Designing a minibinder against a bacterial ferredoxin

The target is a protein from Rhodospirillaceae annotated as a ferredoxin, and the sequence used here may be just one domain of it. The site is a mix of helices and loops, with hydrophobic side chains, exposed backbone and some acidic residues.

Target sequence: MTDRAIYPADLATACTKKAGQKYQPSNGTEGWCFIEAWCVDCARDAAHRADPALGDGCAILATTMALRVDDEDYPIEWQFGPDGQPRCTAFTAEGMPERCHHTDDLFGGGS

The starting design is a helical minibinder of 70 residues: GIIELILKVEKYGFNIWFFDYLIELIEKYIEKIKKAKSKDKKEAKKIIKELIRVIEKILKKVLKVLEKKQ

All structures and binding outcomes here are computed predictions, with no experiment behind them.

The binder meets the target with its second and third helices and the loop leading into the second. The second helix runs past target Gly28, Trp32 and Met65, while the third stretches from target Pro52 and Ala53 across Ala66 and Leu67 to Asp71 and Asp73. Each candidate makes a substitution in the best design so far and is judged against it.

With K57A, the binder is predicted to hold the target about as firmly. Binder Lys57, on the third helix, rests against target Ala53, hydrogen bonds to the backbone of Leu54 and forms a salt bridge with Asp56. Alanine keeps only the Ala53 contact. The polar interactions seem to add little on balance, perhaps because water competes for them. Lys57 stays.

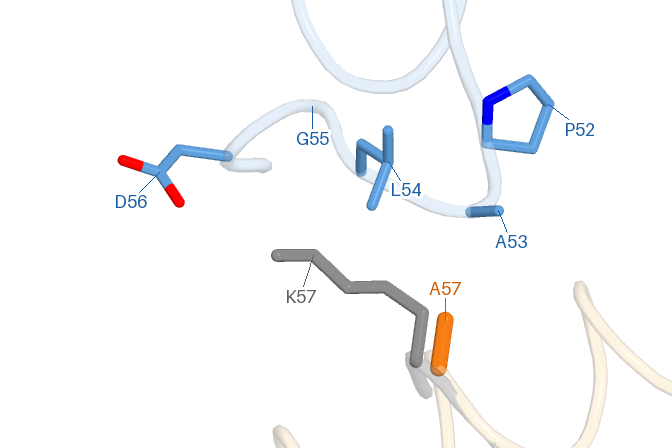
K57A beside target Pro52 through Asp56, with the old side chain in gray, the new one in orange and target residues in blue. Throughout, dashed lines are the polar contacts of just the one model drawn; a bond that most other predictions lack is treated as absent in the text.

N15W weakens predicted affinity for the target. Binder Asn15 sits in the loop before the second helix, where it hydrogen bonds to the backbone of target Thr64, Met65 and Leu67. With tryptophan there, the binder can no longer be placed reliably on the target. A position so close to the target's main chain probably lacks room for a double ring, and the substitution is dropped.

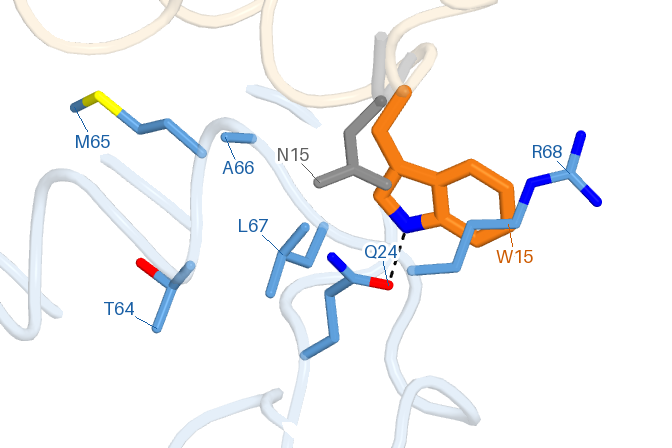
N15W with target Gln24 and Thr64 through Arg68.

N15T yields a binder that is expected to grip the target more firmly than the best design so far. Threonine retains the hydrogen bond to the backbone of target Met65 and gives up those to Thr64 and Leu67. Nearby, binder Trp17 now reaches target Ile35, and binder Glu24 settles against target Gly28. A compact, branched residue in the loop may help the second helix seat itself, which could outweigh the lost bonds. Thr15 is carried forward.

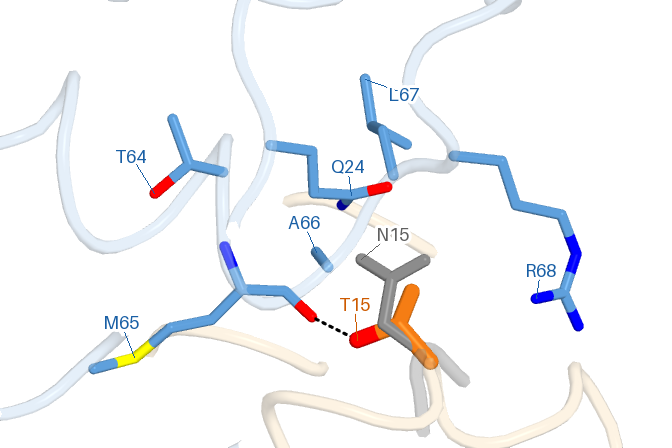
N15T with target Gln24 and Thr64 through Arg68.

The short version for K28R: likely no change. On the second helix, binder Lys28 lies against target Trp32 and pairs with Glu36. Arginine, also long and positively charged, does both jobs, although binder Glu24 loses touch with target Gly28. The design keeps its lysine.

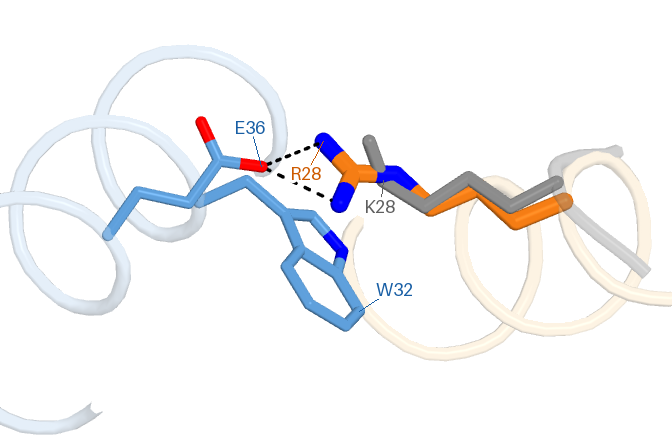
K28R next to target Trp32 and Glu36.

Introduce D20E and what you get is an improvement in predicted binding. Binder Asp20, on the second helix, simply leans on target Gly28. Glutamate carries the same charge on a chain one carbon longer, and it touches target Asn27 and hydrogen bonds to the Gly28 backbone. That extra reach plausibly explains the gain, which comes even as binder Lys28 loses its salt bridge to target Glu36. Glu20 joins Thr15 in the best design so far.

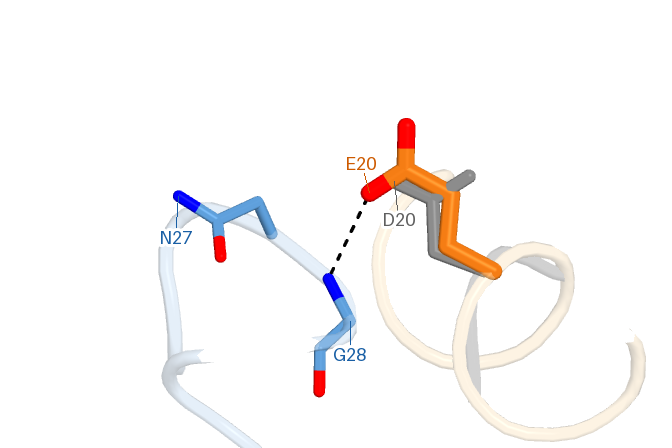
D20E next to target Asn27 and Gly28.

For V65Y, binding is expected to fall sharply. Binder Val65, on the third helix, nestles among target Ala62, Thr63, Ala66 and Leu67, and of these tyrosine touches only Thr63. Farther off, binder Trp17, Glu24 and Lys57 lose their contacts with target Ile35, Gly28 and Ala53, respectively. The ring is probably too large for the spot and shifts the binder as a whole. Valine stays.

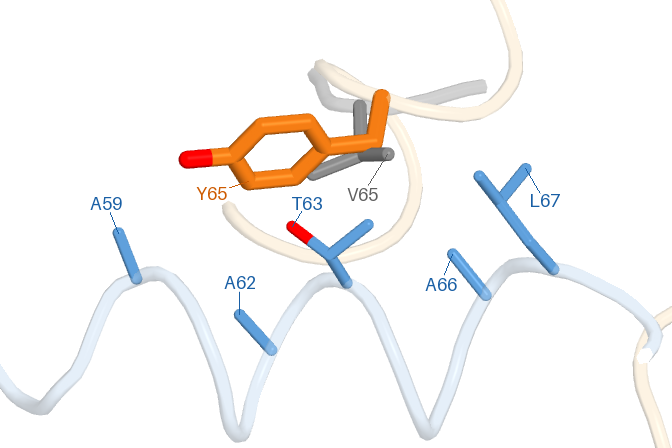
V65Y among target Ala59, Ala62, Thr63, Ala66 and Leu67.

With T15V, the modelled binder holds the target about as firmly as before. Valine has nearly the shape of threonine but no hydroxyl, so this loop residue trades its hydrogen bond for nonpolar contact with target Met65, Ala66 and Leu67. Meanwhile binder Val54 parts from target Pro52, and binder Lys57 from target Ala53 and Leu54. Set beside the asparagine and tryptophan results, the tie suggests that a small, branched shape matters more here than hydrogen bonding. Thr15 is retained.

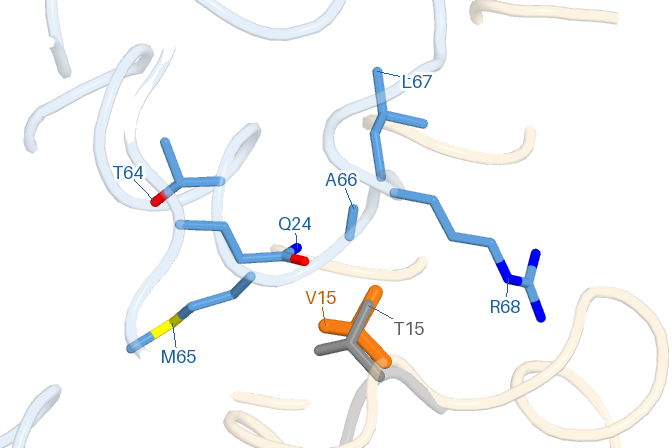
T15V with target Gln24 and Thr64 through Arg68.

R53K leaves predicted affinity roughly as it is. Binder Arg53, on the third helix, touches target Ala53, and lysine does the same. An alanine's methyl group presumably has little reason to prefer one long, positive side chain over the other. Arg53 remains.

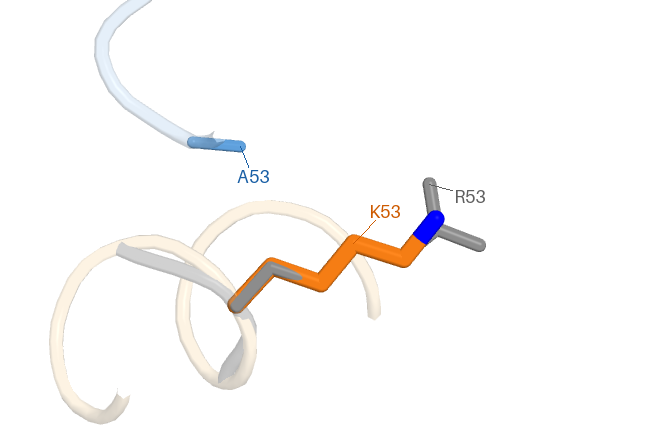
R53K beside target Ala53.

L66V yields a binder predicted to grip far less firmly than the best design so far. Binder Leu66, near the end of the third helix, sits against target Ala66. Valine still touches that alanine, and the only contact lost is between binder Glu24 and target Gly28, which hardly explains so large a drop. Valine is shorter and branches closer to the backbone, so it may fit less snugly or support the helix less well. Leucine is kept.

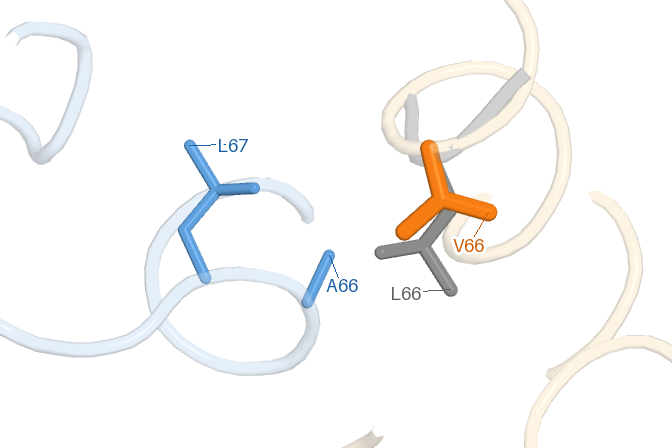
L66V beside target Ala66 and Leu67.

The short version for F14Y: likely much worse binding. Binder Phe14, in the loop, only grazes target Arg68. With tyrosine, the residue's backbone hydrogen bonds to Arg68, and binder Thr15 picks up a contact with target Leu67. These apparent gains do not account for the result, a reminder that added contacts need not mean a better design. Phe14 stays.

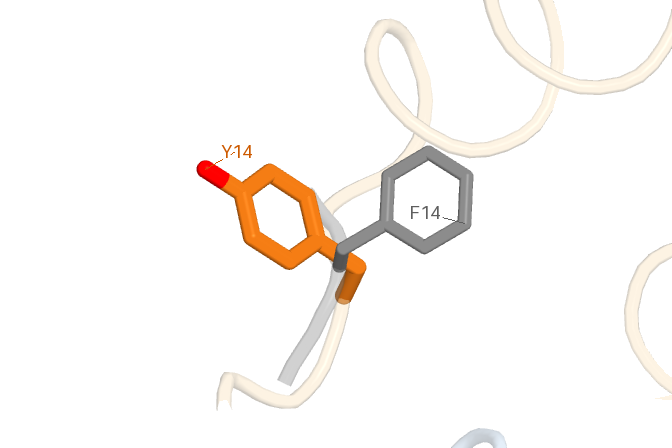
F14Y, with no target residue near enough to be drawn.

Introduce V62F and what you get is a steep decline in predicted binding. Binder Val62, on the third helix, fits against target Met65 and Ala66. With phenylalanine, no dependable arrangement of the complex emerges. Both residues are hydrophobic, so the likely problem is size, since helices lying this close leave little space for a ring. The candidate is set aside.

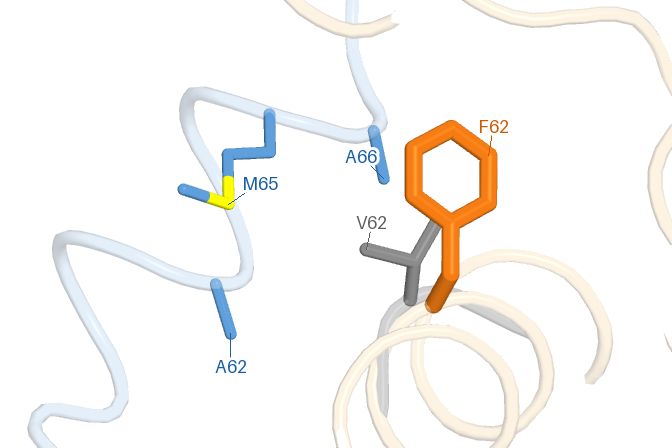
V62F with target Ala62, Met65 and Ala66.

For K28R, now tried with Glu20 in place, binding is expected to hold. In this background binder Lys28 touches only target Trp32. Arginine keeps that contact and restores the salt bridge to target Glu36, but binder Glu24 loses its contact with target Gly28 and its hydrogen bonds to Thr29. The gain and losses may cancel, and lysine again stays.

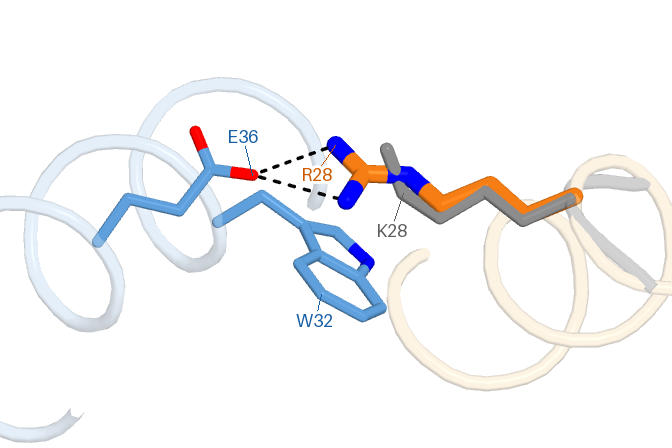
K28R shown with target Trp32 and Glu36.

With K28L, the binder is predicted to hold the target less firmly. Where binder Lys28 lies along target Trp32, leucine finds no lasting contact. Binder Glu24 gains a hydrogen bond to that tryptophan, while binder Lys57 slips off target Ala53. Since lysine and arginine fare alike, the position seems to call for length, positive charge or both. Leucine is not adopted.

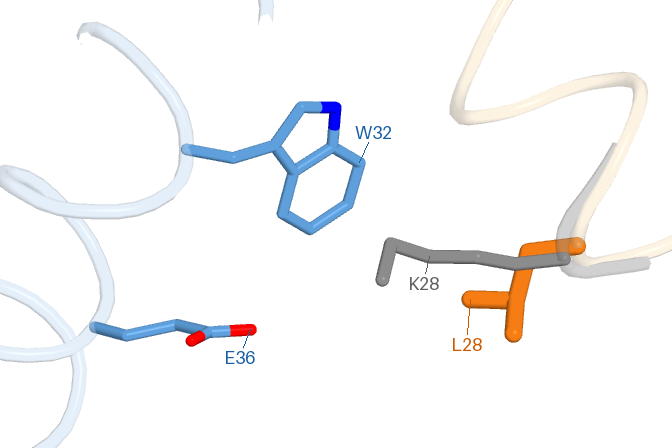
K28L next to target Trp32 and Glu36.

L66I greatly weakens predicted affinity for the target. Like binder Leu66, isoleucine touches target Ala66, but binder Glu24 comes away from target Gly28 and binder Arg53 from target Ala53. The local contact again reveals little. Isoleucine matches leucine in size and shares valine's branch next to the backbone, which points to shape or helix preference as the cause of both setbacks. Leu66 is kept.

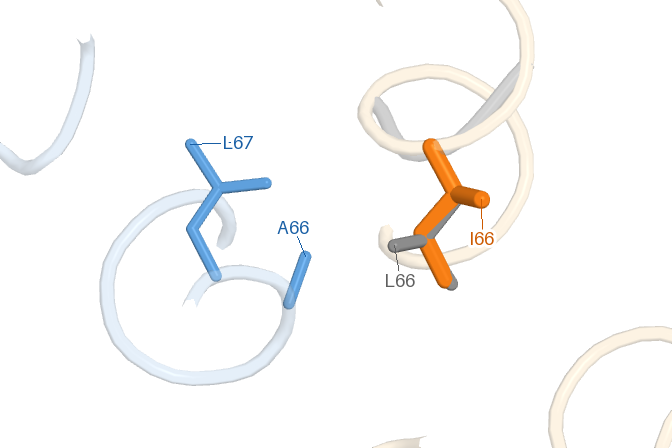
L66I beside target Ala66 and Leu67.

W17H yields a binder whose computed grip is far weaker than that of the best design so far. Binder Trp17, early in the second helix, is surrounded by target Gln24, Pro25, Asn27, Gly31, Ile35, Thr64, Met65 and Trp78, and hydrogen bonds to the Thr64 backbone. Histidine reaches only Gln24, Pro25 and Met65, probably leaving much of this pocket empty. Binder Glu24 also loses its bond to the backbone of target Thr29, and a new one from binder Lys57 to the backbone of target Gly55 does not compensate. Tryptophan stays.

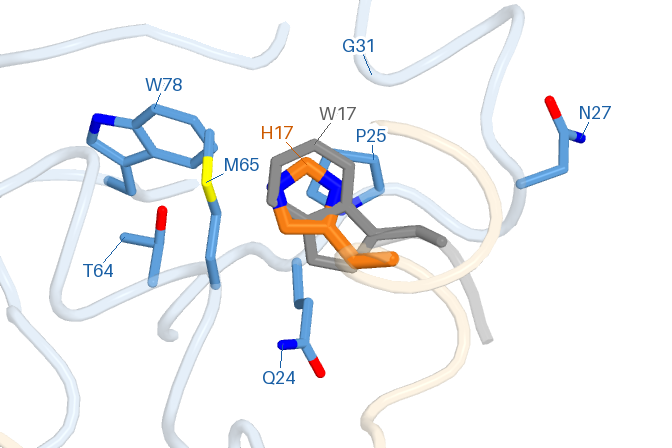
W17H among target Gln24, Pro25, Asn27, Gly31, Thr64, Met65 and Trp78.

The short version for K69Y: likely worse binding. Binder Lys69, at the end of the third helix, touches target Leu67 and forms salt bridges with Asp71 and Asp73. Tyrosine lies against Leu67 and Asp73 but offers this acidic loop no positive charge, which is the likeliest reason for the decline. The design keeps Lys69.

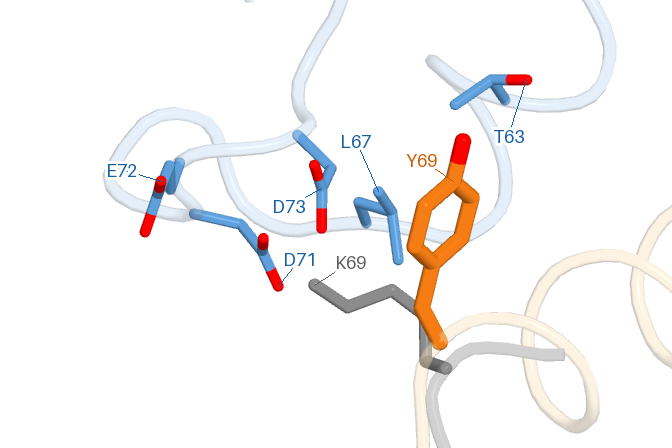
K69Y with target Thr63, Leu67, Asp71, Glu72 and Asp73.

Introduce L66G and what you get is a large drop in expected binding. Glycine removes the side chain that binder Leu66 presents to target Ala66, and the binder's position on the target becomes uncertain. Its flexibility may also fray the end of the helix. Like valine and isoleucine, glycine lacks leucine's shape and is less at home in a helix, so either factor could be at work. Leu66 remains.

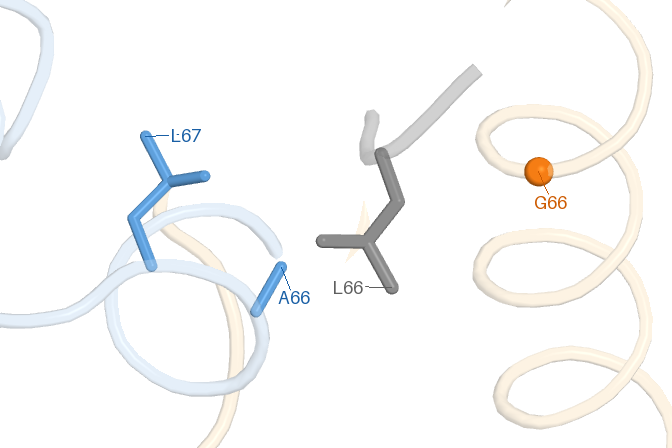
L66G, laid onto the earlier design's pose, beside target Ala66 and Leu67.

For V65I, binding is expected to rise. Isoleucine meets the same target residues as binder Val65, namely Ala62, Thr63, Ala66 and Leu67, and its extra carbon may fill the space more fully without the bulk of tyrosine. Elsewhere, binder Lys28 regains its salt bridge to target Glu36, and binder Glu50 meets target Pro52. Binder Lys57 exchanges its bonds to target Leu54 and Asp56 for a hydrogen bond to His48, so some of the benefit may come from the wider interface resettling. Ile65 is carried forward.

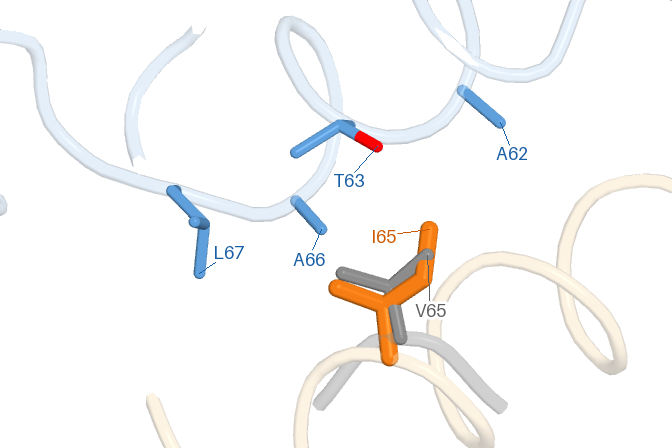
V65I among target Ala62, Thr63, Ala66 and Leu67.

The best design overall is therefore N15T+D20E+V65I. It is predicted to bind far better than the starting design, and its interface is modelled with confidence.

Final sequence: GIIELILKVEKYGFTIWFFEYLIELIEKYIEKIKKAKSKDKKEAKKIIKELIRVIEKILKKVLKILEKKQ

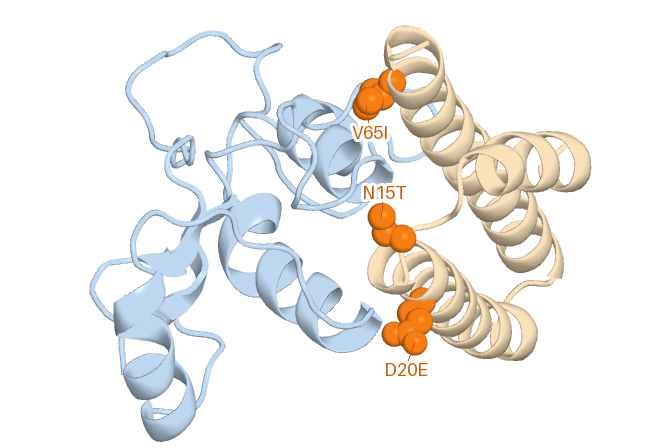
The whole final complex, with the target in pale blue, the binder in pale orange and the side chains of N15T+D20E+V65I as orange spheres.

The predictions favor a binder with two hydrophobic anchors. One is Trp17, filling the pocket lined by target Pro25, Ile35, Met65 and Trp78. Binder Phe18, Tyr21, Glu24 and Leu25 continue that face over target Met65, Trp32 and Thr29, though no candidate varies them. The other is the cluster around target Ala66, where the binder does best with a small valine at 62, isoleucine at 65 and leucine at 66.

Around these anchors, the predictions favor a small, branched residue at binder position 15, a glutamate at 20 that can reach the target's backbone, a long positive side chain at 28, and lysine at 69 facing target Asp71 and Asp73. Binder position 53 accepts lysine and 57 accepts alanine at no clear predicted cost. The changes to avoid are large rings at 15, 62 or 65, a smaller ring at 17, tyrosine at 14 or 69, leucine at 28, and valine, isoleucine or glycine in place of Leu66.